Student: A leucine in a target loop lies against the second binding loop of this nanobody, with an aspartate close by. The target is a bacterial IS200/IS605 family transposase.

Target sequence: MDEQYIHEEHAVHHMLYHIIFCPKRRRKVLVGKVADRFEQIAREVAREHEWQIVELAVQPDHVHLFIQANPYTLPTDIPRLIKGRSSRFLREEFPFLAKMPSLWTRSTFYSTAGFVSQHTIQKYIERQSRS

Starting nanobody: QVQLVESGGGLVQAGGSLRLSCAASGFTFSDNSMYWYRQAPGKEREWVAAISGSSQFIRYADSVKGRFTISRDNAKNTVYLQMNSLKPEDTAVYYCNVKLLDEYAPTRNYWGQGTQVTVSA

Backbone model:
């Protein structure tokens, strides 16, 4: 964020995204070895695309991701790739996850704003319980 | 099988306009971002524009902002690039691209065959 934004006219432009997504029906499956493995997968995808994870908080029932990407990366690309790969590998590696109809809900919360209220985030997560 | 077929290229005078189309099949078009790239002779392929599945997010390379417009028609599985105020430096083969998840490797890029755009002075 620091030097690259200071040199914006002469540097590669980066976009910061706040992304939140939940396991299907907001199940509390992102714990222990599952959470550790998910984080490994997310960081691997980010490295492959040269995205910079600013913050990754893996909670039992949701993921909160702050991530910087180049201008051609659209905010929908990031969770699509992370959710897709993690769903495949986690369901193969942890058989109880394969019993779920899908690992993740279809929806994802996105924001390009620098601030998102805790209330807005909470309402999004609560809606995922029905999914 | 993923298939991307570009069309609409041609020869045009500087200042003119062209509209490129890319017909897509073999994947869920409306779920995926679509991209235009171009490659001039002797140069590396460069990104031109991107559009999200619902068209809510659109981005352009600095060199084309204000002149090019990307759009899509999800009912026709087609992405478009409207190119206005064309310059000789826009001369290139233009490629349609989609980036799909590969379970065992980094995300796979799929490309069309390209369509030639030539802008004469």
């Amino acid at each position: 964020m620091d030097e690259q934004y200071i040199h914006e006219e002469h540097a590669v432009h980066h976009m910061l995204y706040h992304i939140i997504f939940c396991p299907k029906r907001r199940r509390k499956v992102l714990v222990g070895k599952v959470a550790d493995r998910f984080e490994q997968i997310a960081r691997e995808v980010a490295r492959e695309h040269e995205w910079q994870i600013v913050e990754l908080a893996v909670q039992p029932d949701h993921v909160h991701l702050f991530i910087q990407a180049n201008p051609y990366t659209l905010p929908t690309d990031i969770p699509r790739l992370i959710k897709g790969r993690s769903s495949r590998f986690l369901r193969e590696e942890f058989p109880f996850l394969a019993k779920m109809p899908s690992l993740w809900t279809r929806s994802t919360f996105y924001s390009t704003a620098g601030f998102v209220s805790q209330h807005t985030i909470q309402k999004y997560i609560e809606r995922q319980s029905r999914s | 099988q993923v298939q991307l077929v570009e069309s609409g290229g041609g020869l045009v005078q500087a200042g003119g306009s062209l509209r490129l189309s890319c017909a897509a099949s073999g994947f869920t078009f409306s779920d995926n971002s679509m991209y235009w790239y171009r490659q001039a002779p002797g140069k590396e392929r460069e990104w031109v524009a991107a559009i999200s599945g619902s068209s809510q997010f659109i981005r352009y390379a600095d060199s084309v902002k204000g002149r090019f417009t990307i759009s899509r028609d999800n009912a026709k599985n087609t992405v478009y690039l409207q190119m206005n105020s064309l310059k000789p430096e826009d001369t290139a083969v233009y490629y349609c691209n989609v980036k799909l998840l590969d379970e065992y490797a980094p995300t796979r890029n799929y490309w069309g065959q390209g369509t030639q755009v030539t802008v004469s002075a």

How do they meet?

Tutor: Every structure here is computed, and so is every gain, loss or tie in binding. Numbering runs sequentially along each chain, without an antibody scheme. Your leucine is the target's L74, covered by the binder's CDR2. CDR1 hydrogen-bonds to the target's D77 and R80, while CDR3 lies along the helix bearing L81, G84, R85 and R88. Each replacement is made in the binder and judged against the reference, the best design so far.

Student: What happens with R59L/P106R?

Tutor: Predicted binding is greatly improved, and this becomes the reference. In CDR2, R59 hydrogen-bonded to the target's Y17 and lay against L74. Leucine gives up the bond but touches both Y72 and L74, plausibly suiting that greasy surface. In CDR3, proline hardly reached the target, and the new arginine sits near the like-charged target R85. The binder's A105 also gains contact with the target's R88. The credit cannot be divided between the replacements.

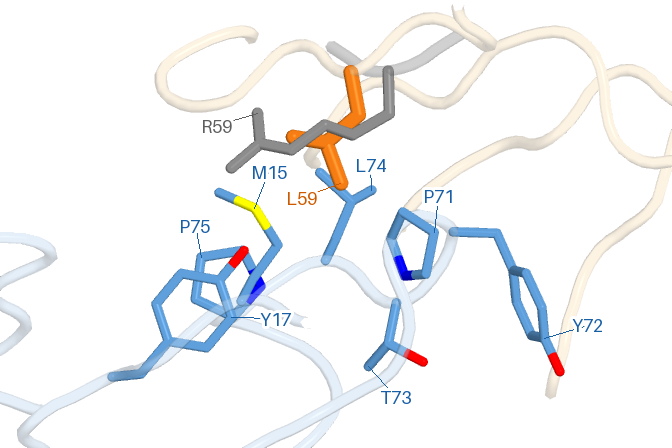
R59L beside the target's Y17, Y72 and L74, with the old side chain gray, the new one orange and target residues blue. These views use one predicted model apiece and draw its polar contacts as dashes; the text follows the consensus of the predictions, so the two can differ.

Student: And adding M34I/Y104N?

Tutor: Predicted binding is improved, so both are carried forward. Position 34 in CDR1 has no lasting target contact with either side chain, and 104 in CDR3 only grazes the target's R88 and F89. Hydrogen bonds appear elsewhere, including binder Y35 to the target's L74 backbone and binder T107 to its H49. The loops may settle differently, though the replaced residues' own contacts explain little.

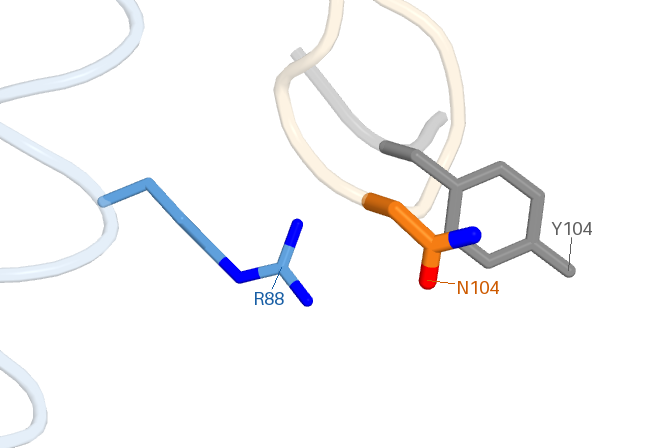
Y104N near the target's R88.

Student: What does S33G do?

Tutor: It leaves predicted binding improved and joins the reference. This CDR1 serine hydrogen-bonded to the target's D77, whereas glycine merely brushes L74 and D77. The binder's L59 also loses touch with the target's Y72. Lost contacts do not explain a gain; perhaps glycine gives the loop room or backbone freedom worth more than the bond.

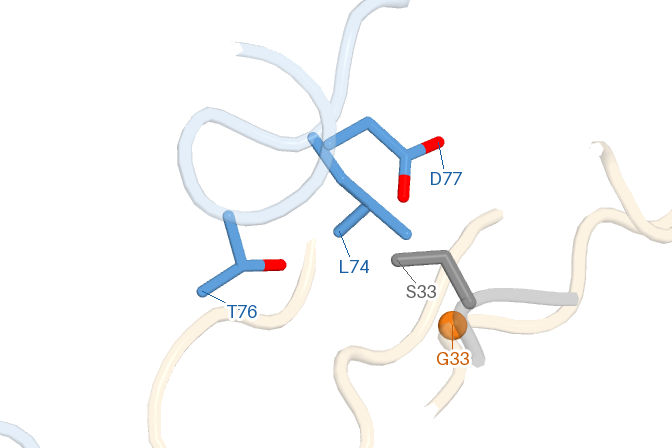
S33G with the target's L74, T76 and D77.

Student: How does S52H/E103D fare?

Tutor: Predicted binding is sharply reduced, and the reference stays. Histidine at 52 in CDR2 rests against the target's T76 as serine did, and the shorter acid at 103 in CDR3 keeps the backbone hydrogen bond to the target's R88. The contacts offer no explanation, although a ring could crowd a space that suits serine.

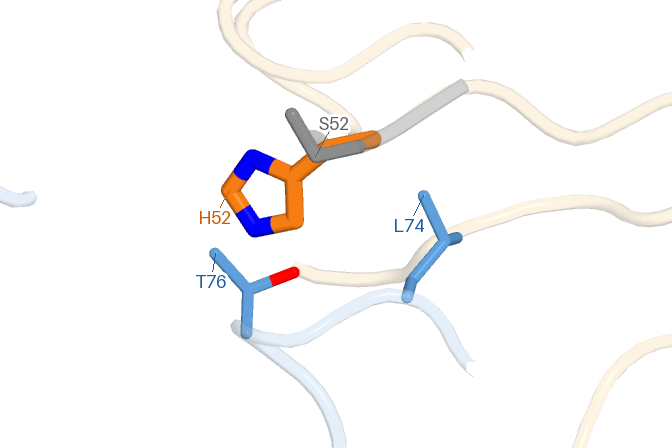
S52H beside the target's L74 and T76.

Student: What about L59N/T107R?

Tutor: The pair is dropped, with predicted binding reduced. Asparagine trades leucine's contact with the target's L74 for a hydrogen bond to the P71 backbone. In CDR3, arginine keeps threonine's contact with the target's L81 but loses H49. The binder's D31 takes over from K99 in bonding to the target's R80, while binder Y35 and S52 lose packing. Either uncovering the leucine or introducing a long, charged side chain could be costly.

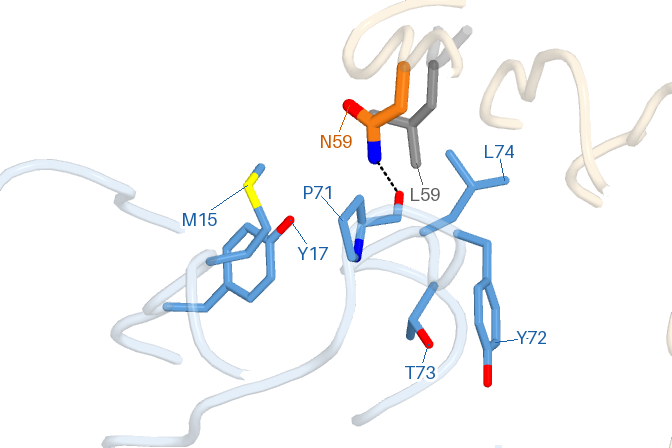
L59N among the target's P71, Y72 and L74.

Student: Suppose we take S52H/F57M?

Tutor: Predicted binding is greatly reduced, so neither is kept. Histidine now adds a hydrogen bond to the target's T76. Also in CDR2, F57 spanned the target's I6, P75, T76 and Y110; methionine holds P75 and T76 and picks up L74, but lets go of I6 and Y110. A flexible chain may cover this patch less well than a flat ring. Histidine is suspect too, having appeared in another large loss.

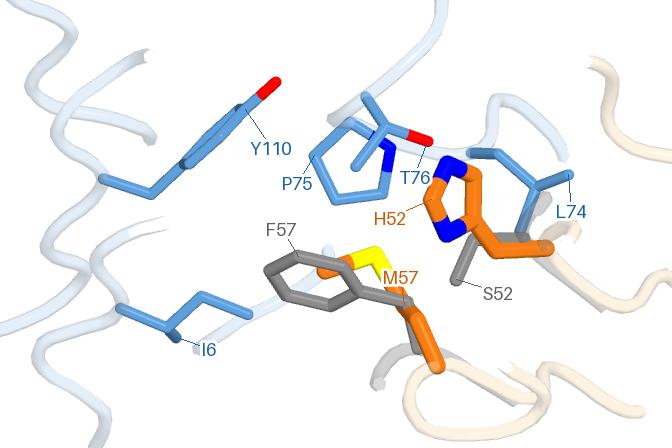
S52H/F57M with the target's I6, P75, T76 and Y110.

Student: And Y35N/F57P?

Tutor: Here predicted binding is reduced, and the reference holds. In CDR1, Y35 lay against the target's L74 and D77, hydrogen-bonding to D77 and to the L74 backbone. Asparagine only skims the target's Y72. Proline at 57 retains the target's P75 and Y110 but not I6 or T76, and the binder's D31 loses its salt bridge to the target's R106. Both new side chains seem too short to do the aromatic rings' work.

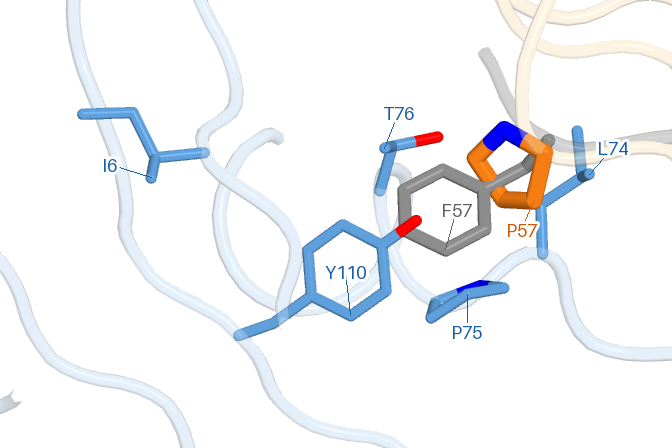
F57P against the target's I6, P75, T76 and Y110.

Student: Where does L100I/T107R come out?

Tutor: Below the reference, with predicted binding reduced, so it is set aside. Position 100 in CDR3 goes from faint contact with the target's R80 to nothing steady. Arginine at 107 hydrogen-bonds to the target's H49 and forms a salt bridge with D77, but gives up threonine's packing with H49 and L81. Again the bond to the target's R80 shifts from binder K99 to D31. Both designs containing this arginine show that shift, so it may disturb its neighbors.

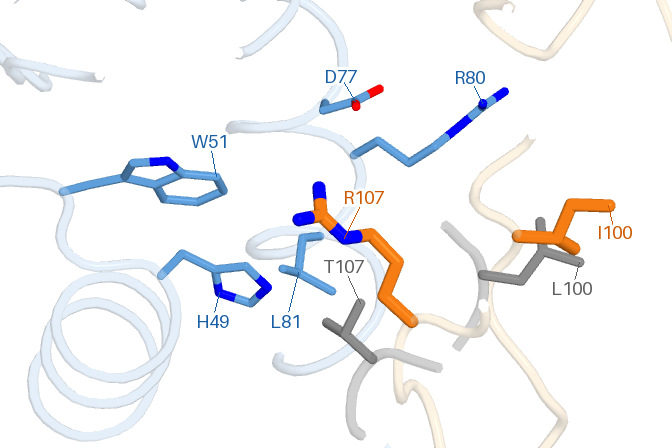
L100I/T107R near the target's H49, D77, R80 and L81.

Student: What is the result of Y35E/L101P?

Tutor: Predicted binding is heavily reduced, and both are discarded. Glutamate loses the tyrosine's bonds and packing and puts a negative charge beside the target's D77. In CDR3, L101 rested on the target's L81 and G84, where the glycine leaves the helix face open; proline makes no stable contact. Charge repulsion and lost nonpolar contact are both likely contributors.

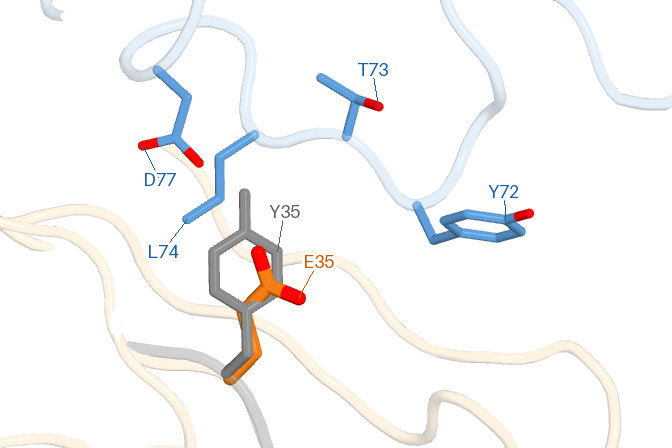
Y35E beside the target's L74 and D77.

Student: And L59I alone?

Tutor: Predicted binding is essentially unchanged, so the reference keeps leucine. Isoleucine still covers the target's L74 and also reaches Y72. This suggests that nonpolar character matters more here than exact branching.

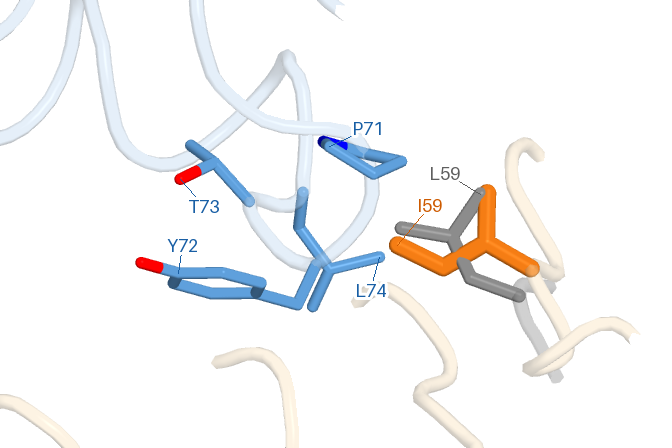
L59I with the target's Y72 and L74.

Student: How about S52T/A105W?

Tutor: That design is not kept, as predicted binding is greatly reduced. Threonine adds the target's L74 to the T76 contact. In CDR3, alanine already nestled against the target's R85, R88 and F89, with a backbone hydrogen bond to R85; tryptophan preserves these and adds G84. However, the binder's E103 loses its bond to the target's R88, and binder Y35 loses packing with the target's D77. Extra bulk at either position may push the surrounding interface out of place.

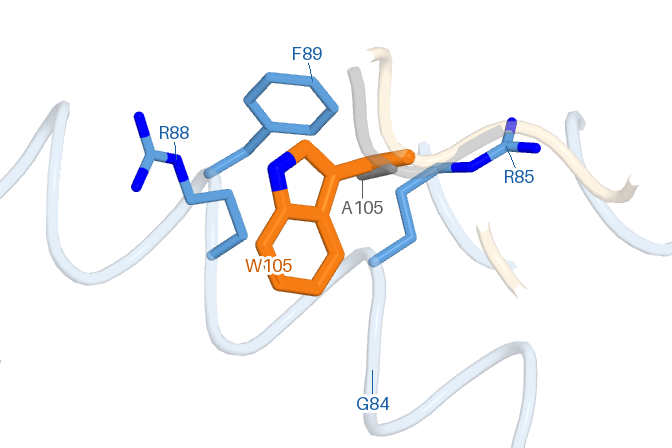
A105W among the target's G84, R85, R88 and F89.

Student: What comes of N104R/R106S?

Tutor: Predicted binding stays about level, and the reference stands. Position 104 remains on the fringe of the target's R88 and F89. The binder's R106 had a salt bridge with the target's E48 but also sat near the positive R85. Serine gives up both attraction and repulsion, which may roughly cancel.

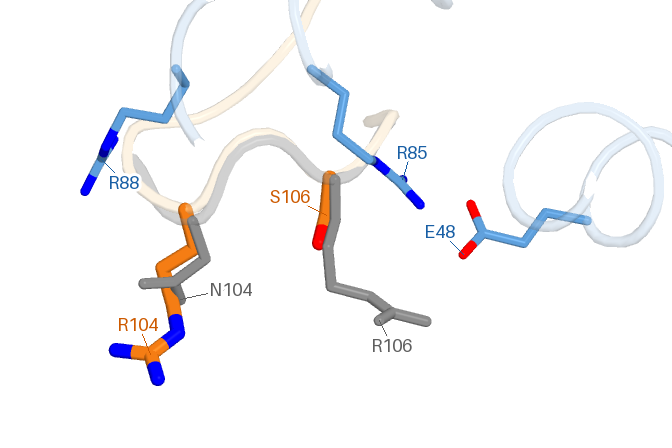
N104R/R106S near the target's E48, R85 and R88.

Student: And G33H/S52P?

Tutor: Predicted binding is severely reduced, and the pair goes no further. Glycine sat lightly by the target's L74 and D77, and serine against T76. The new design cannot be placed reliably on the target, so its contacts are unknown. Histidine may overfill position 33, or proline may distort CDR2.

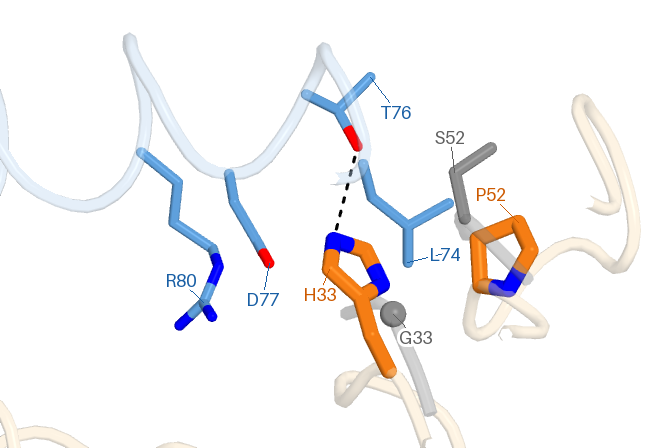
G33H/S52P with the target's L74, T76 and D77, in an uncertain placement.

Student: What if the charge is reversed with R106D?

Tutor: Predicted binding is practically unchanged, so arginine stays. The salt bridge simply switches from the target's E48 to its R85. With opposite charges nearby, either sign apparently finds a partner.

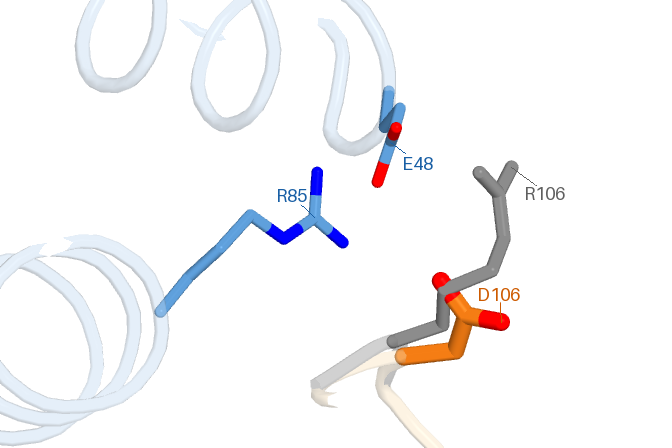
R106D with the target's E48 and R85.

Student: And R106M?

Tutor: It ties with the reference in predicted binding and is not adopted. Methionine gives up the salt bridge to the target's E48 and lies against R85 without repelling it. Since such different side chains serve equally, the earlier gain from R59L/P106R probably came from the leucine or from removing proline.

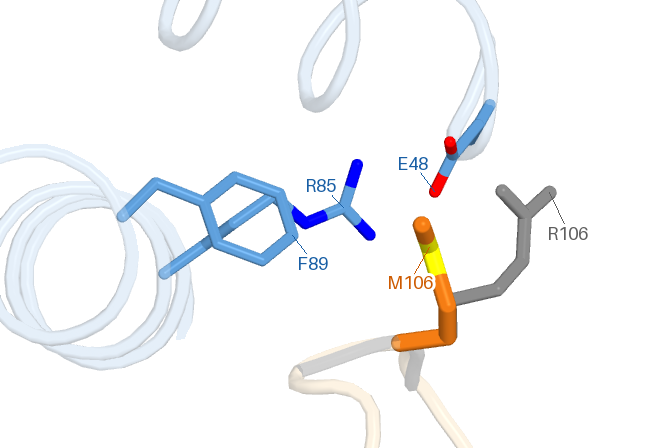
R106M near the target's E48, R85 and F89.

Student: What does Y35N/L59E give?

Tutor: A steep reduction in predicted binding, leaving the reference in place. Asparagine again loses the tyrosine's hold on the target's L74 and D77 and only brushes Y72. Glutamate at 59 leaves the target's L74 and scarcely reaches P71. Both replacements withdraw cover from the same target leucine, a plausible reason for so large a loss.

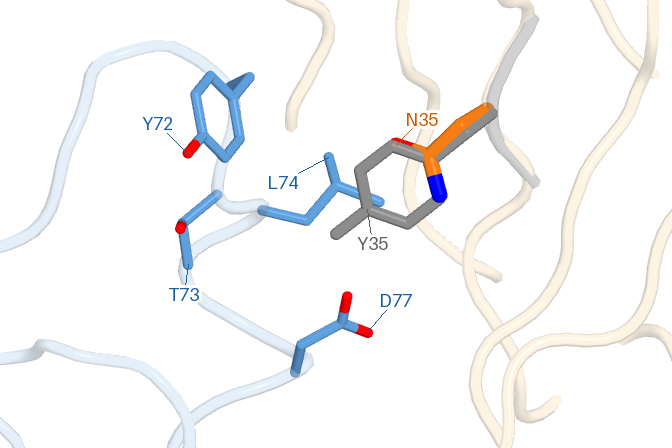
Y35N with the target's Y72, L74 and D77.

Student: How does I51M/F57L compare?

Tutor: Predicted binding is reduced, so neither carries forward. Position 51 in CDR2 has only marginal contact with the target's L74, before and after. Leucine at 57 keeps the target's P75 but loses I6, T76 and Y110. That makes 57 the likelier cause, and suggests that hydrophobicity cannot substitute for the ring's breadth.

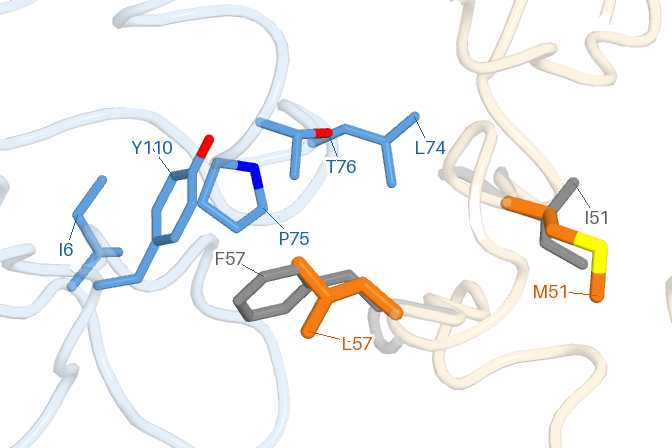
I51M/F57L with the target's I6, L74, P75, T76 and Y110.

Student: And T107F?

Tutor: Predicted binding is about unchanged, and threonine remains. Phenylalanine gives up the target's H49, hydrogen bond included, keeps L81 and adds D77. Binder Y35 loses packing with the target's D77, and binder L101 with its G84. New surface may offset those losses. Evidently bulk is tolerated here, so any trouble with arginine probably involves more than size.

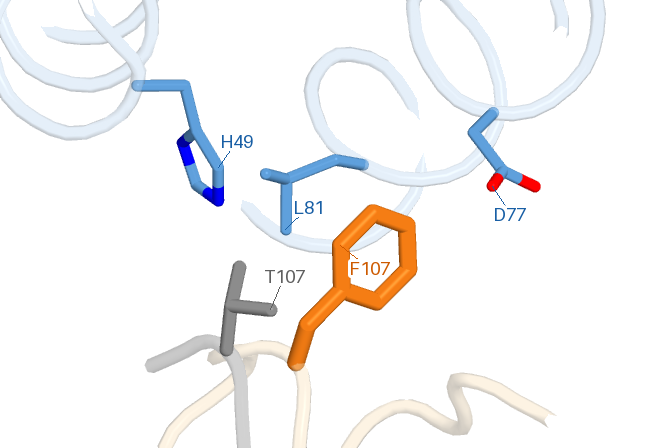
T107F among the target's H49, D77 and L81.

Student: Which design is best overall, and what does this target want?

Tutor: The best carries S33G/M34I/R59L/Y104N/P106R. Its predicted binding is greatly improved over the start, and its interface is modelled with confidence.

Final nanobody: QVQLVESGGGLVQAGGSLRLSCAASGFTFSDNGIYWYRQAPGKEREWVAAISGSSQFILYADSVKGRFTISRDNAKNTVYLQMNSLKPEDTAVYYCNVKLLDENARTRNYWGQGTQVTVSA

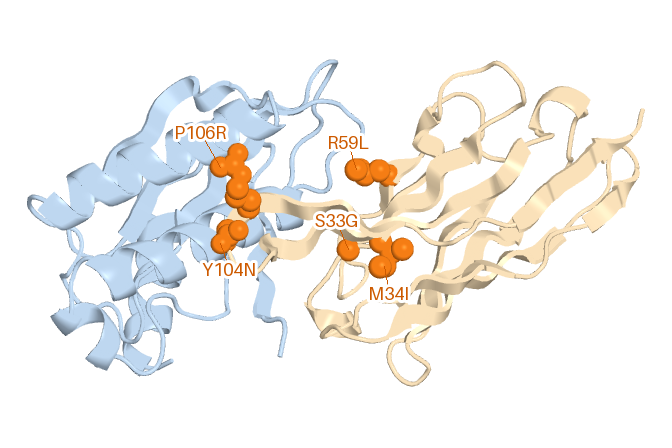
The whole final complex, with the target pale blue, the binder pale orange and side chains that differ from the start as orange spheres.

Tutor: The predictions favor enclosing the target's L74, with leucine or isoleucine at binder position 59 and a tyrosine at 35 that also bonds to the target's D77. They favor phenylalanine at 57 across the target's I6, P75, T76 and Y110, glycine at 33, and serine at 52 beside the target's T76. Along the target's helix from L81 to F89, they support keeping the binder's L101 and small A105. Binder position 107 accepts threonine or phenylalanine, while 104 and 106 appear permissive.

They disfavor polar residues at 59, short or acidic ones at 35, nonaromatic ones at 57, proline at 101, arginine at 107, and added bulk at 33, 52 or 105. These warnings all come from paired replacements, so individual blame is inferred. Overall, the predictions favor well-fitted nonpolar surfaces with room for the loops over simply adding hydrogen bonds or salt bridges.